# Changing a nanobody against a DUF6894 domain-containing protein from Georhizobium profundi

The target: MSIPMPRYFFDVIDAAGVHRDQEGQLFPTAQAADDEALIALLDIAREDMPKRRGGSLRIDVRNDQDNSIARKFLEVHQDVIEG

The starting nanobody, numbered sequentially along the chain: DVQLVESGGGLVQAGGSLRVSCAASGRTSSIYLMGWFRQAPGKEREFVAAIRWSSGRTYYADSVKGRFTISRDSAKNTVYLQMNSLKPEDTAVYYCAASGSSLAGLYLSPSTFDYWGQGTQVTVSS

Co-folded model of the target and the binder:
Amino acid sequence: MSIPMPRYFFDVIDAAGVHRDQEGQLFPTAQAADDEALIALLDIAREDMPKRRGGSLRIDVRNDQDNSIARKFLEVHQDVIEG
Amino acid sequence: DVQLVESGGGLVQAGGSLRVSCAASGRTSSIYLMGWFRQAPGKEREFVAAIRWSSGRTYYADSVKGRFTISRDSAKNTVYLQMNSLKPEDTAVYYCAASGSSLAGLYLSPSTFDYWGQGTQVTVSS
């Protein structure tokens, strides 16, 4: 008995635009793909957001039927705080 | 403007160990991810392992997990690949590769990597 390993796609959206994933990666479960999306979001943000002094970053996870199954979003906001 | 130089390849018996290294020079501040691909005769170049420079997070192909360990010495701009429990199917030219894209890691295809070494031969005899 063999179980096909599903393919998941990770689109990256930031202020510069959308990087649509056309190749995808194999993960044994949706949870594994979701976990990777979170880790990748934080890795990219650590490297990009200090250069932009903040901003927004999103990763959309799609399955092989082109259905969105998860979104990870990170944004750094700045509020002026004074009387 | 980034040069990558591999060293440490060679011949080793199955079950043995080998360590390869890659030194980066030039504009190394532009590198986000550094690692290794390999190519056996008649096959396509395949991802082996990589390490993210800022965080030290590591990435491994399933075929090498548990046997290979990537590490870095950031003071020397050098990455190391420790290969244990080697099998004849690990025989290949191992290429050092580096990426100037923060999206590297999430995407690990050869097209995501901007800089390549000349390769070092690793041969595993049975």

Every structure and outcome here was computed by a predictive model rather than measured.

## Trial 1

We began with Leu33 to Phe in CDR1 and Ser109 to Pro in CDR3, and predicted binding fell below the starting baseline. Leu33 had made no steady contact, and Ser109 only grazed the target's Glu23. The model could not place the variant reliably, so the contacts left the loss unexplained.

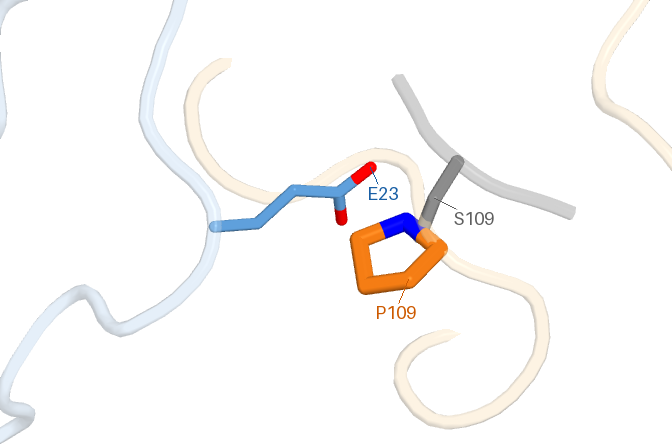
Ser109 to Pro near the target's Glu23, with the old side chain gray, the new one orange and target residues blue. These views use one predicted model apiece and draw its polar contacts as dashes; the text counts only contacts that most of the models share.

## Trial 2

Next came Tyr107 to Trp in CDR3, dropped as a weaker predicted binder. Tyrosine had hydrogen-bonded to the backbone of the target's Phe10 and rested against His19 and Asp21. Tryptophan can also donate a hydrogen bond, but here no dependable pose emerged.

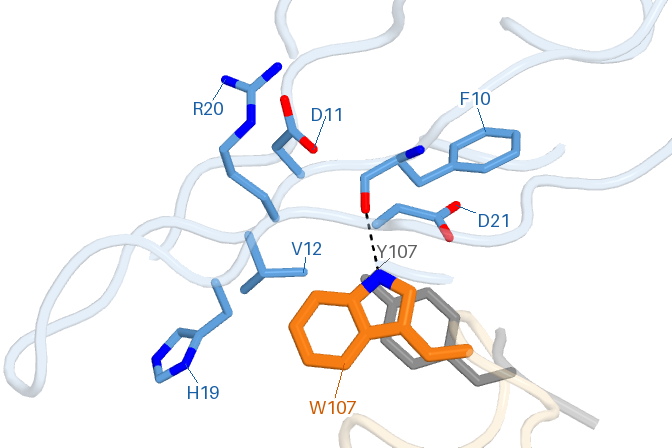
Tyr107 to Trp beside the target's Phe10, His19 and Asp21.

## Trial 3

With Arg52 to Lys in CDR2 and Leu103 to Tyr in CDR3, the binder was a weaker predicted hit than the baseline. Arg52 had formed salt bridges with the target's helical Asp43 and Glu47, while Leu103 lay against Val12, His19 and Ile44. Lysine keeps the charge but may span two carboxylates less well. The pose was uncertain, and neither change could be singled out.

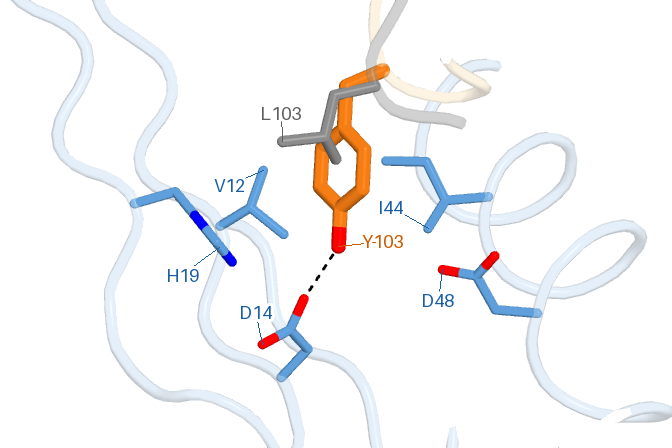
Leu103 to Tyr among the target's Val12, Asp14, His19 and Ile44.

## Trial 4

By the model's reckoning, Tyr107 to Phe weakened binding. The ring still met the target's His19 and Asp21 and added Val12, but without the hydroxyl, the hydrogen bond to Phe10's backbone disappeared. Packing alone apparently could not replace it.

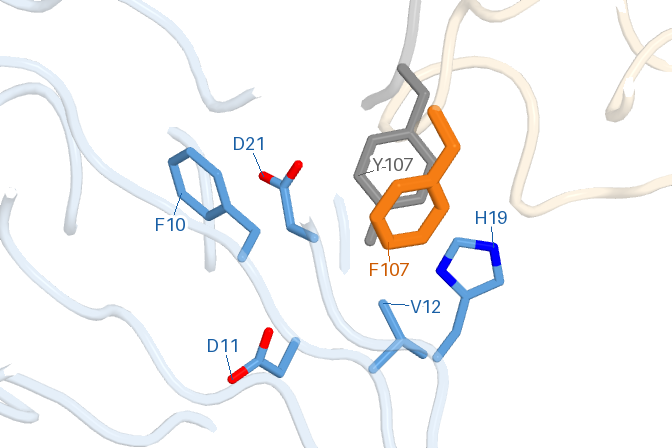
Tyr107 to Phe near the target's Phe10, Val12, His19 and Asp21.

## Trial 5

With Ser102 to Asn and Tyr107 to Leu in CDR3, the binder was predicted to bind far worse. Ser102 had hydrogen-bonded to the target's Asp48, and leucine offered neither tyrosine's ring nor its donor for Phe10. Both bonds may have suffered, though there was no trustworthy pose to check.

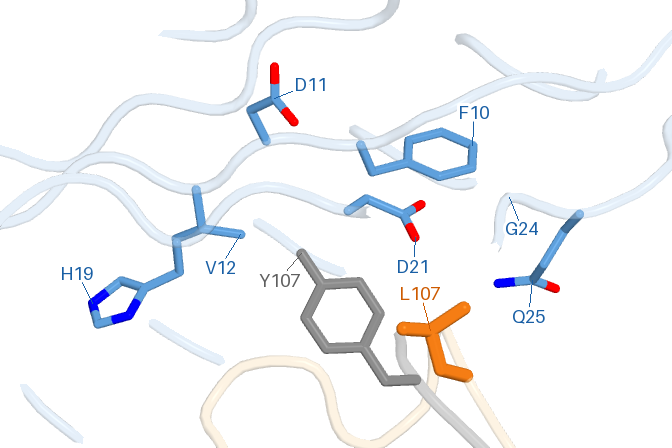
Tyr107 to Leu near the target's Phe10, His19 and Asp21.

## Trial 6

We then tried Arg52 to His with Ser109 to Pro, and dropped the pair for far weaker predicted binding. Short and mostly uncharged, histidine seemed a poor substitute in the salt bridges to the target's Asp43 and Glu47. But the pose was unresolved, and proline might also have distorted CDR3.

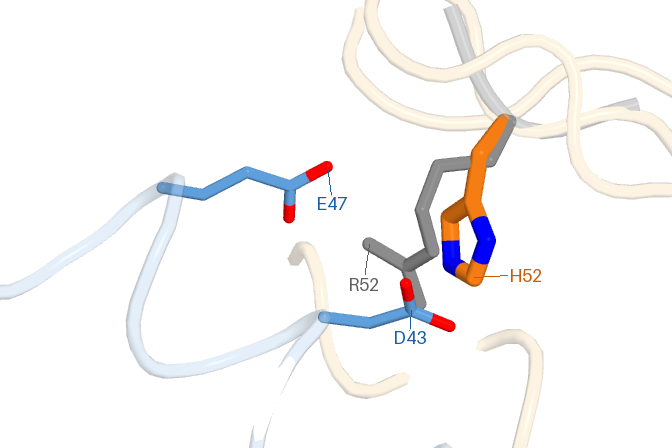
Arg52 to His beside the target's Asp43 and Glu47, with the variant laid onto the earlier design's pose.

## Trial 7

The binder with Tyr59 to Arg in CDR2 and Tyr107 to Trp was a stronger predicted hit and became the baseline. Tyr59 had merely brushed the target's Asp43, whereas arginine formed a salt bridge with Glu36 and a hydrogen bond with Gln25. Trp107 kept the bond to the target's Phe10 and added packing against Arg20.

Since tryptophan alone had lost ground, Arg59 probably made the difference, on its own or in partnership with it.

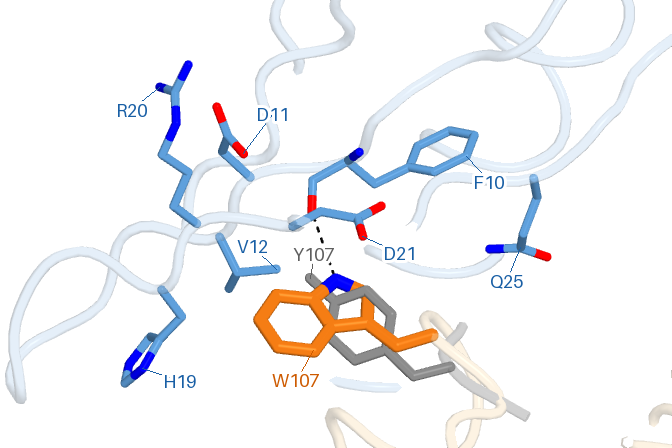
Tyr107 to Trp among the target's Phe10, His19, Arg20 and Asp21.

## Trial 8

By the model's reckoning, Ser54 to Thr in CDR2 with Leu108 to Asn in CDR3 made a far weaker binder. In the baseline, Ser54 only skimmed the target's Arg46 and Glu47, and Leu108 its Gln25. Such light contacts did not explain the loss, and the variant had no reliable pose.

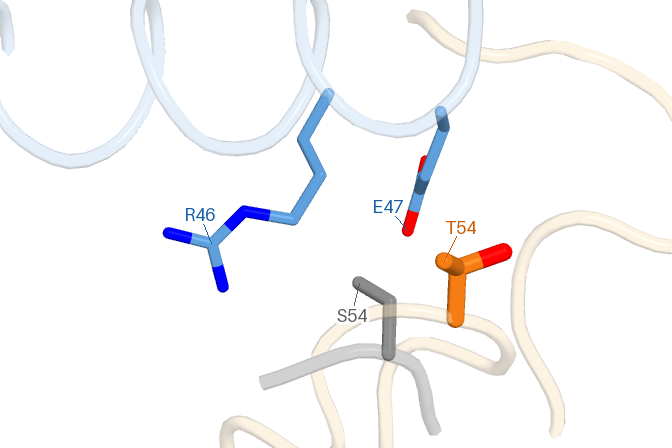
Ser54 to Thr near the target's Arg46 and Glu47.

## Trial 9

With Leu103 to Tyr alone, the binder was expected to bind about as well as before. Tyrosine kept the target's Val12, traded His19 for Ile44 and Leu57, and hydrogen-bonded to Asp14. The added contacts brought no clear gain, so the baseline kept leucine.

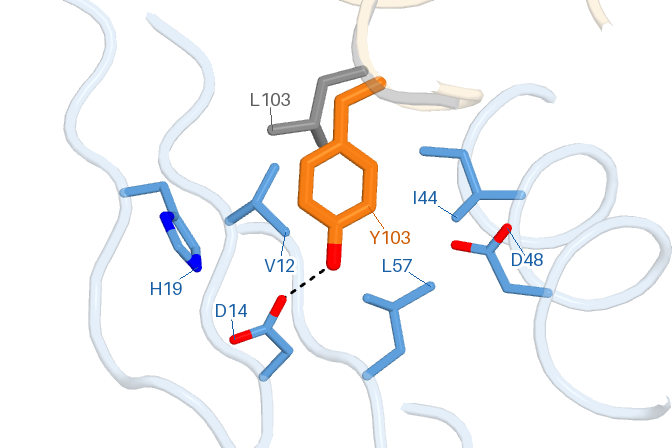
Leu103 to Tyr among the target's Val12, Asp14, His19, Ile44 and Leu57.

## Trial 10

Leu33 to Val was a keeper, predicted to bind better, and it joined the baseline. Neither residue touched the target steadily, so contacts offered no explanation. Perhaps the smaller side chain helped the binding loops settle.

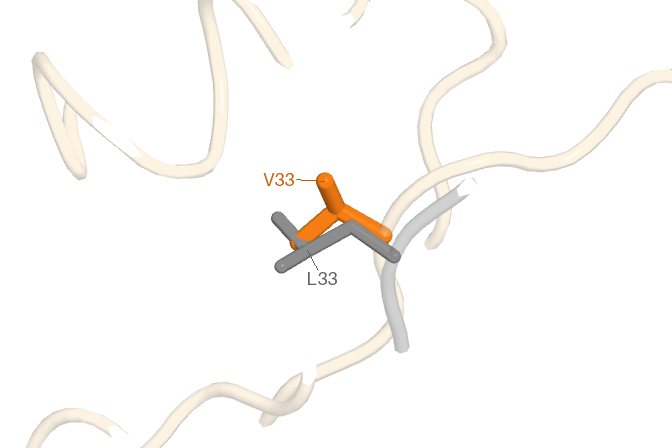
Leu33 to Val, with no target residue close enough to draw.

## Trial 11

The binder with Arg59 to Tyr was a far weaker predicted hit. This reversal removed the salt bridge to the target's Glu36 and the hydrogen bond to Gln25, leaving only glancing contact with Glu36 and Asp43. It isolated Arg59's value, which likely came from a long, positive side chain reaching both partners.

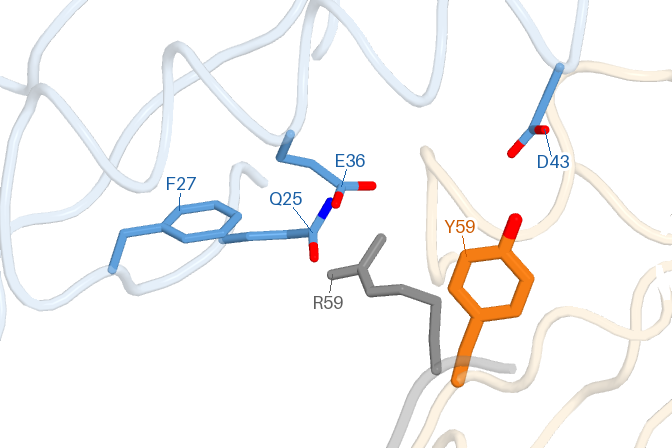
Arg59 to Tyr near the target's Gln25, Glu36 and Asp43.

## Trial 12

By the model's reckoning, Tyr32 to His in CDR1 with Leu103 to Tyr strengthened binding, and both entered the baseline. His32 kept the packing on the target's Glu47 and the hydrogen bond to Lys51, but lost a bond to Glu47's backbone. Tyr103 again exchanged the target's His19 for Ile44 and bonded to Asp14. Elsewhere, the binder's Leu106 reached the target's Ile59, and its framework Asp62 met the target's Met5.

Tyr103 had been neutral before Val33 arrived, and His32 was never tested alone, so the credit stayed with the pair.

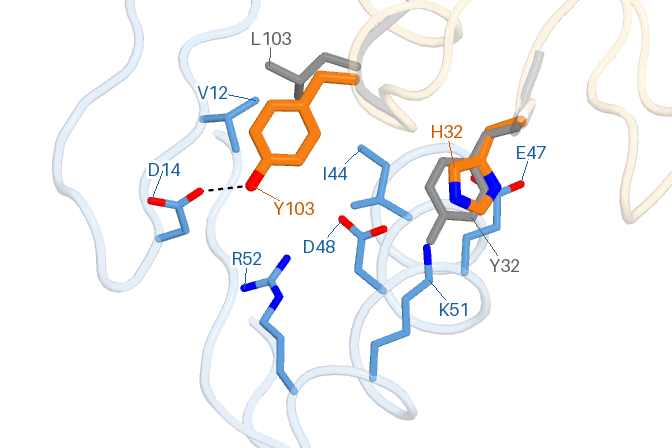
Leu103 to Tyr and Tyr32 to His, with the target's Val12, Asp14, Ile44, Glu47 and Lys51.

## Trial 13

With Leu108 to Met, the binder was predicted to bind far worse. Both side chains only grazed the target's Gln25, leaving the contacts uninformative. Leucine's branched shape may have supported CDR3 in a way flexible methionine could not.

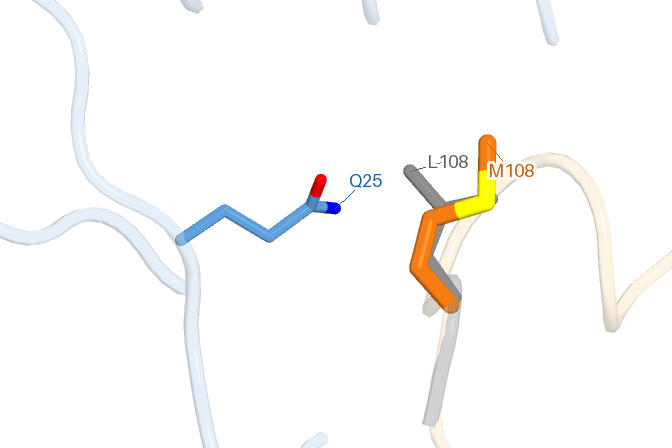
Leu108 to Met near the target's Gln25.

## Trial 14

We paired His32 to Tyr with Arg59 to Tyr, and dropped the variant as a far weaker predicted binder. Tyr32 preserved the contacts with the target's Glu47 and Lys51, but position 59 again lost its bonds to Glu36 and Gln25. Removing that arginine had already been costly alone, so this said little about histidine.

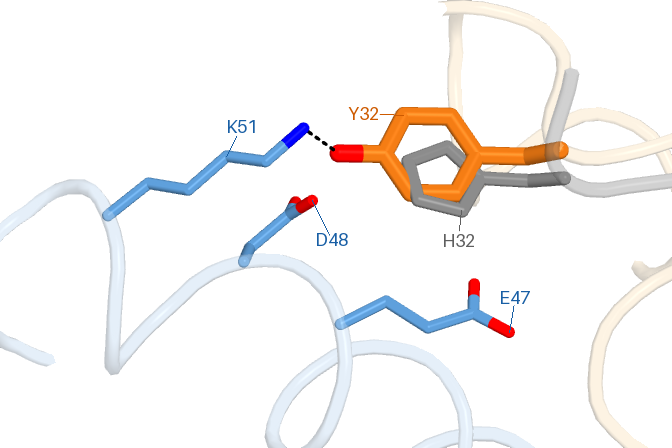
His32 to Tyr beside the target's Glu47, Asp48 and Lys51.

## Trial 15

The binder with Trp107 to Phe was a far weaker predicted hit than the baseline. Phenylalanine still lay against the target's Val12, His19 and Asp21, but had no donor for Phe10's backbone. The binder's Leu106 also lost the target's Ile44. As in trial 4, the missing hydrogen bond was a likely cause.

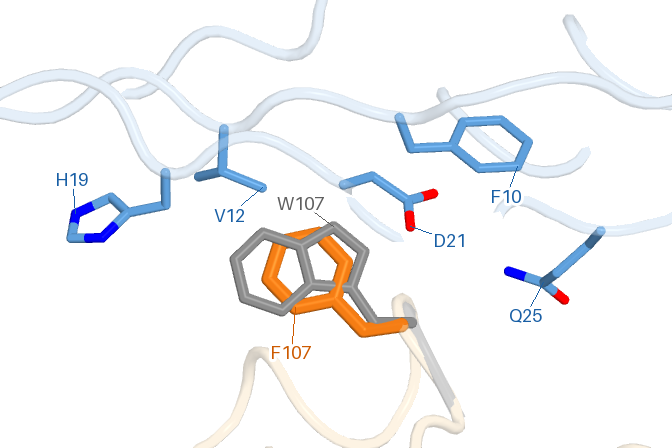
Trp107 to Phe near the target's Phe10, Val12, His19 and Asp21.

## Trial 16

By the model's reckoning, Arg57 to Met in CDR2 with Trp107 to Tyr made a far weaker binder, with no settled pose. Arg57 had formed salt bridges with the target's Glu36 and Asp43 and leaned on Ile39. Neutral methionine could not form those bridges, while tyrosine had earlier managed the Phe10 bond. That made the lost charge the likelier cause, though neither change was isolated.

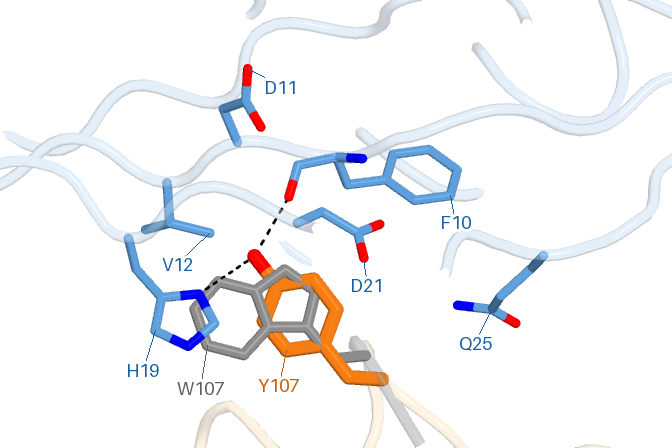
Trp107 to Tyr near the target's Phe10, Val12, His19 and Asp21.

## What this target wants

The best design came from trial 12, with a confidently modelled interface and far better predicted binding than the start. It carried Tyr32 to His, Leu33 to Val, Tyr59 to Arg, Leu103 to Tyr and Tyr107 to Trp.

Its sequence: DVQLVESGGGLVQAGGSLRVSCAASGRTSSIHVMGWFRQAPGKEREFVAAIRWSSGRTRYADSVKGRFTISRDSAKNTVYLQMNSLKPEDTAVYYCAASGSSYAGLWLSPSTFDYWGQGTQVTVSS

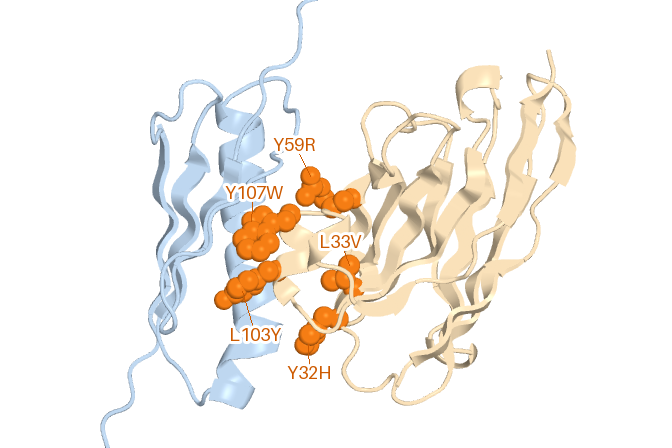
The whole final complex, with the target pale blue, the binder pale orange and the side chains that differ from the start as orange spheres.

The predictions favored arginines at binder positions 52, 57 and 59, facing the target's acidic Glu36, Asp43 and Glu47, with the clearest evidence for 59. At 107 they favored an aromatic hydrogen-bond donor for the backbone of the target's Phe10, with tryptophan retained alongside Arg59.

The binder's Leu106 and Tyr103 covered a hydrophobic patch including the target's Phe10, Val12, Ala40, Ile44 and Ile59, with the tyrosine hydroxyl reaching Asp14. The binder's polar His32, Ser54, Ser102 and Ser109 bonded to the target's Lys51, Glu47, Asp48 and Glu23, respectively.

The predictions argued against giving up those arginines, putting phenylalanine at 107, or replacing Leu108. They also favored valine over leucine at 33, so even positions with little or no target contact deserved care.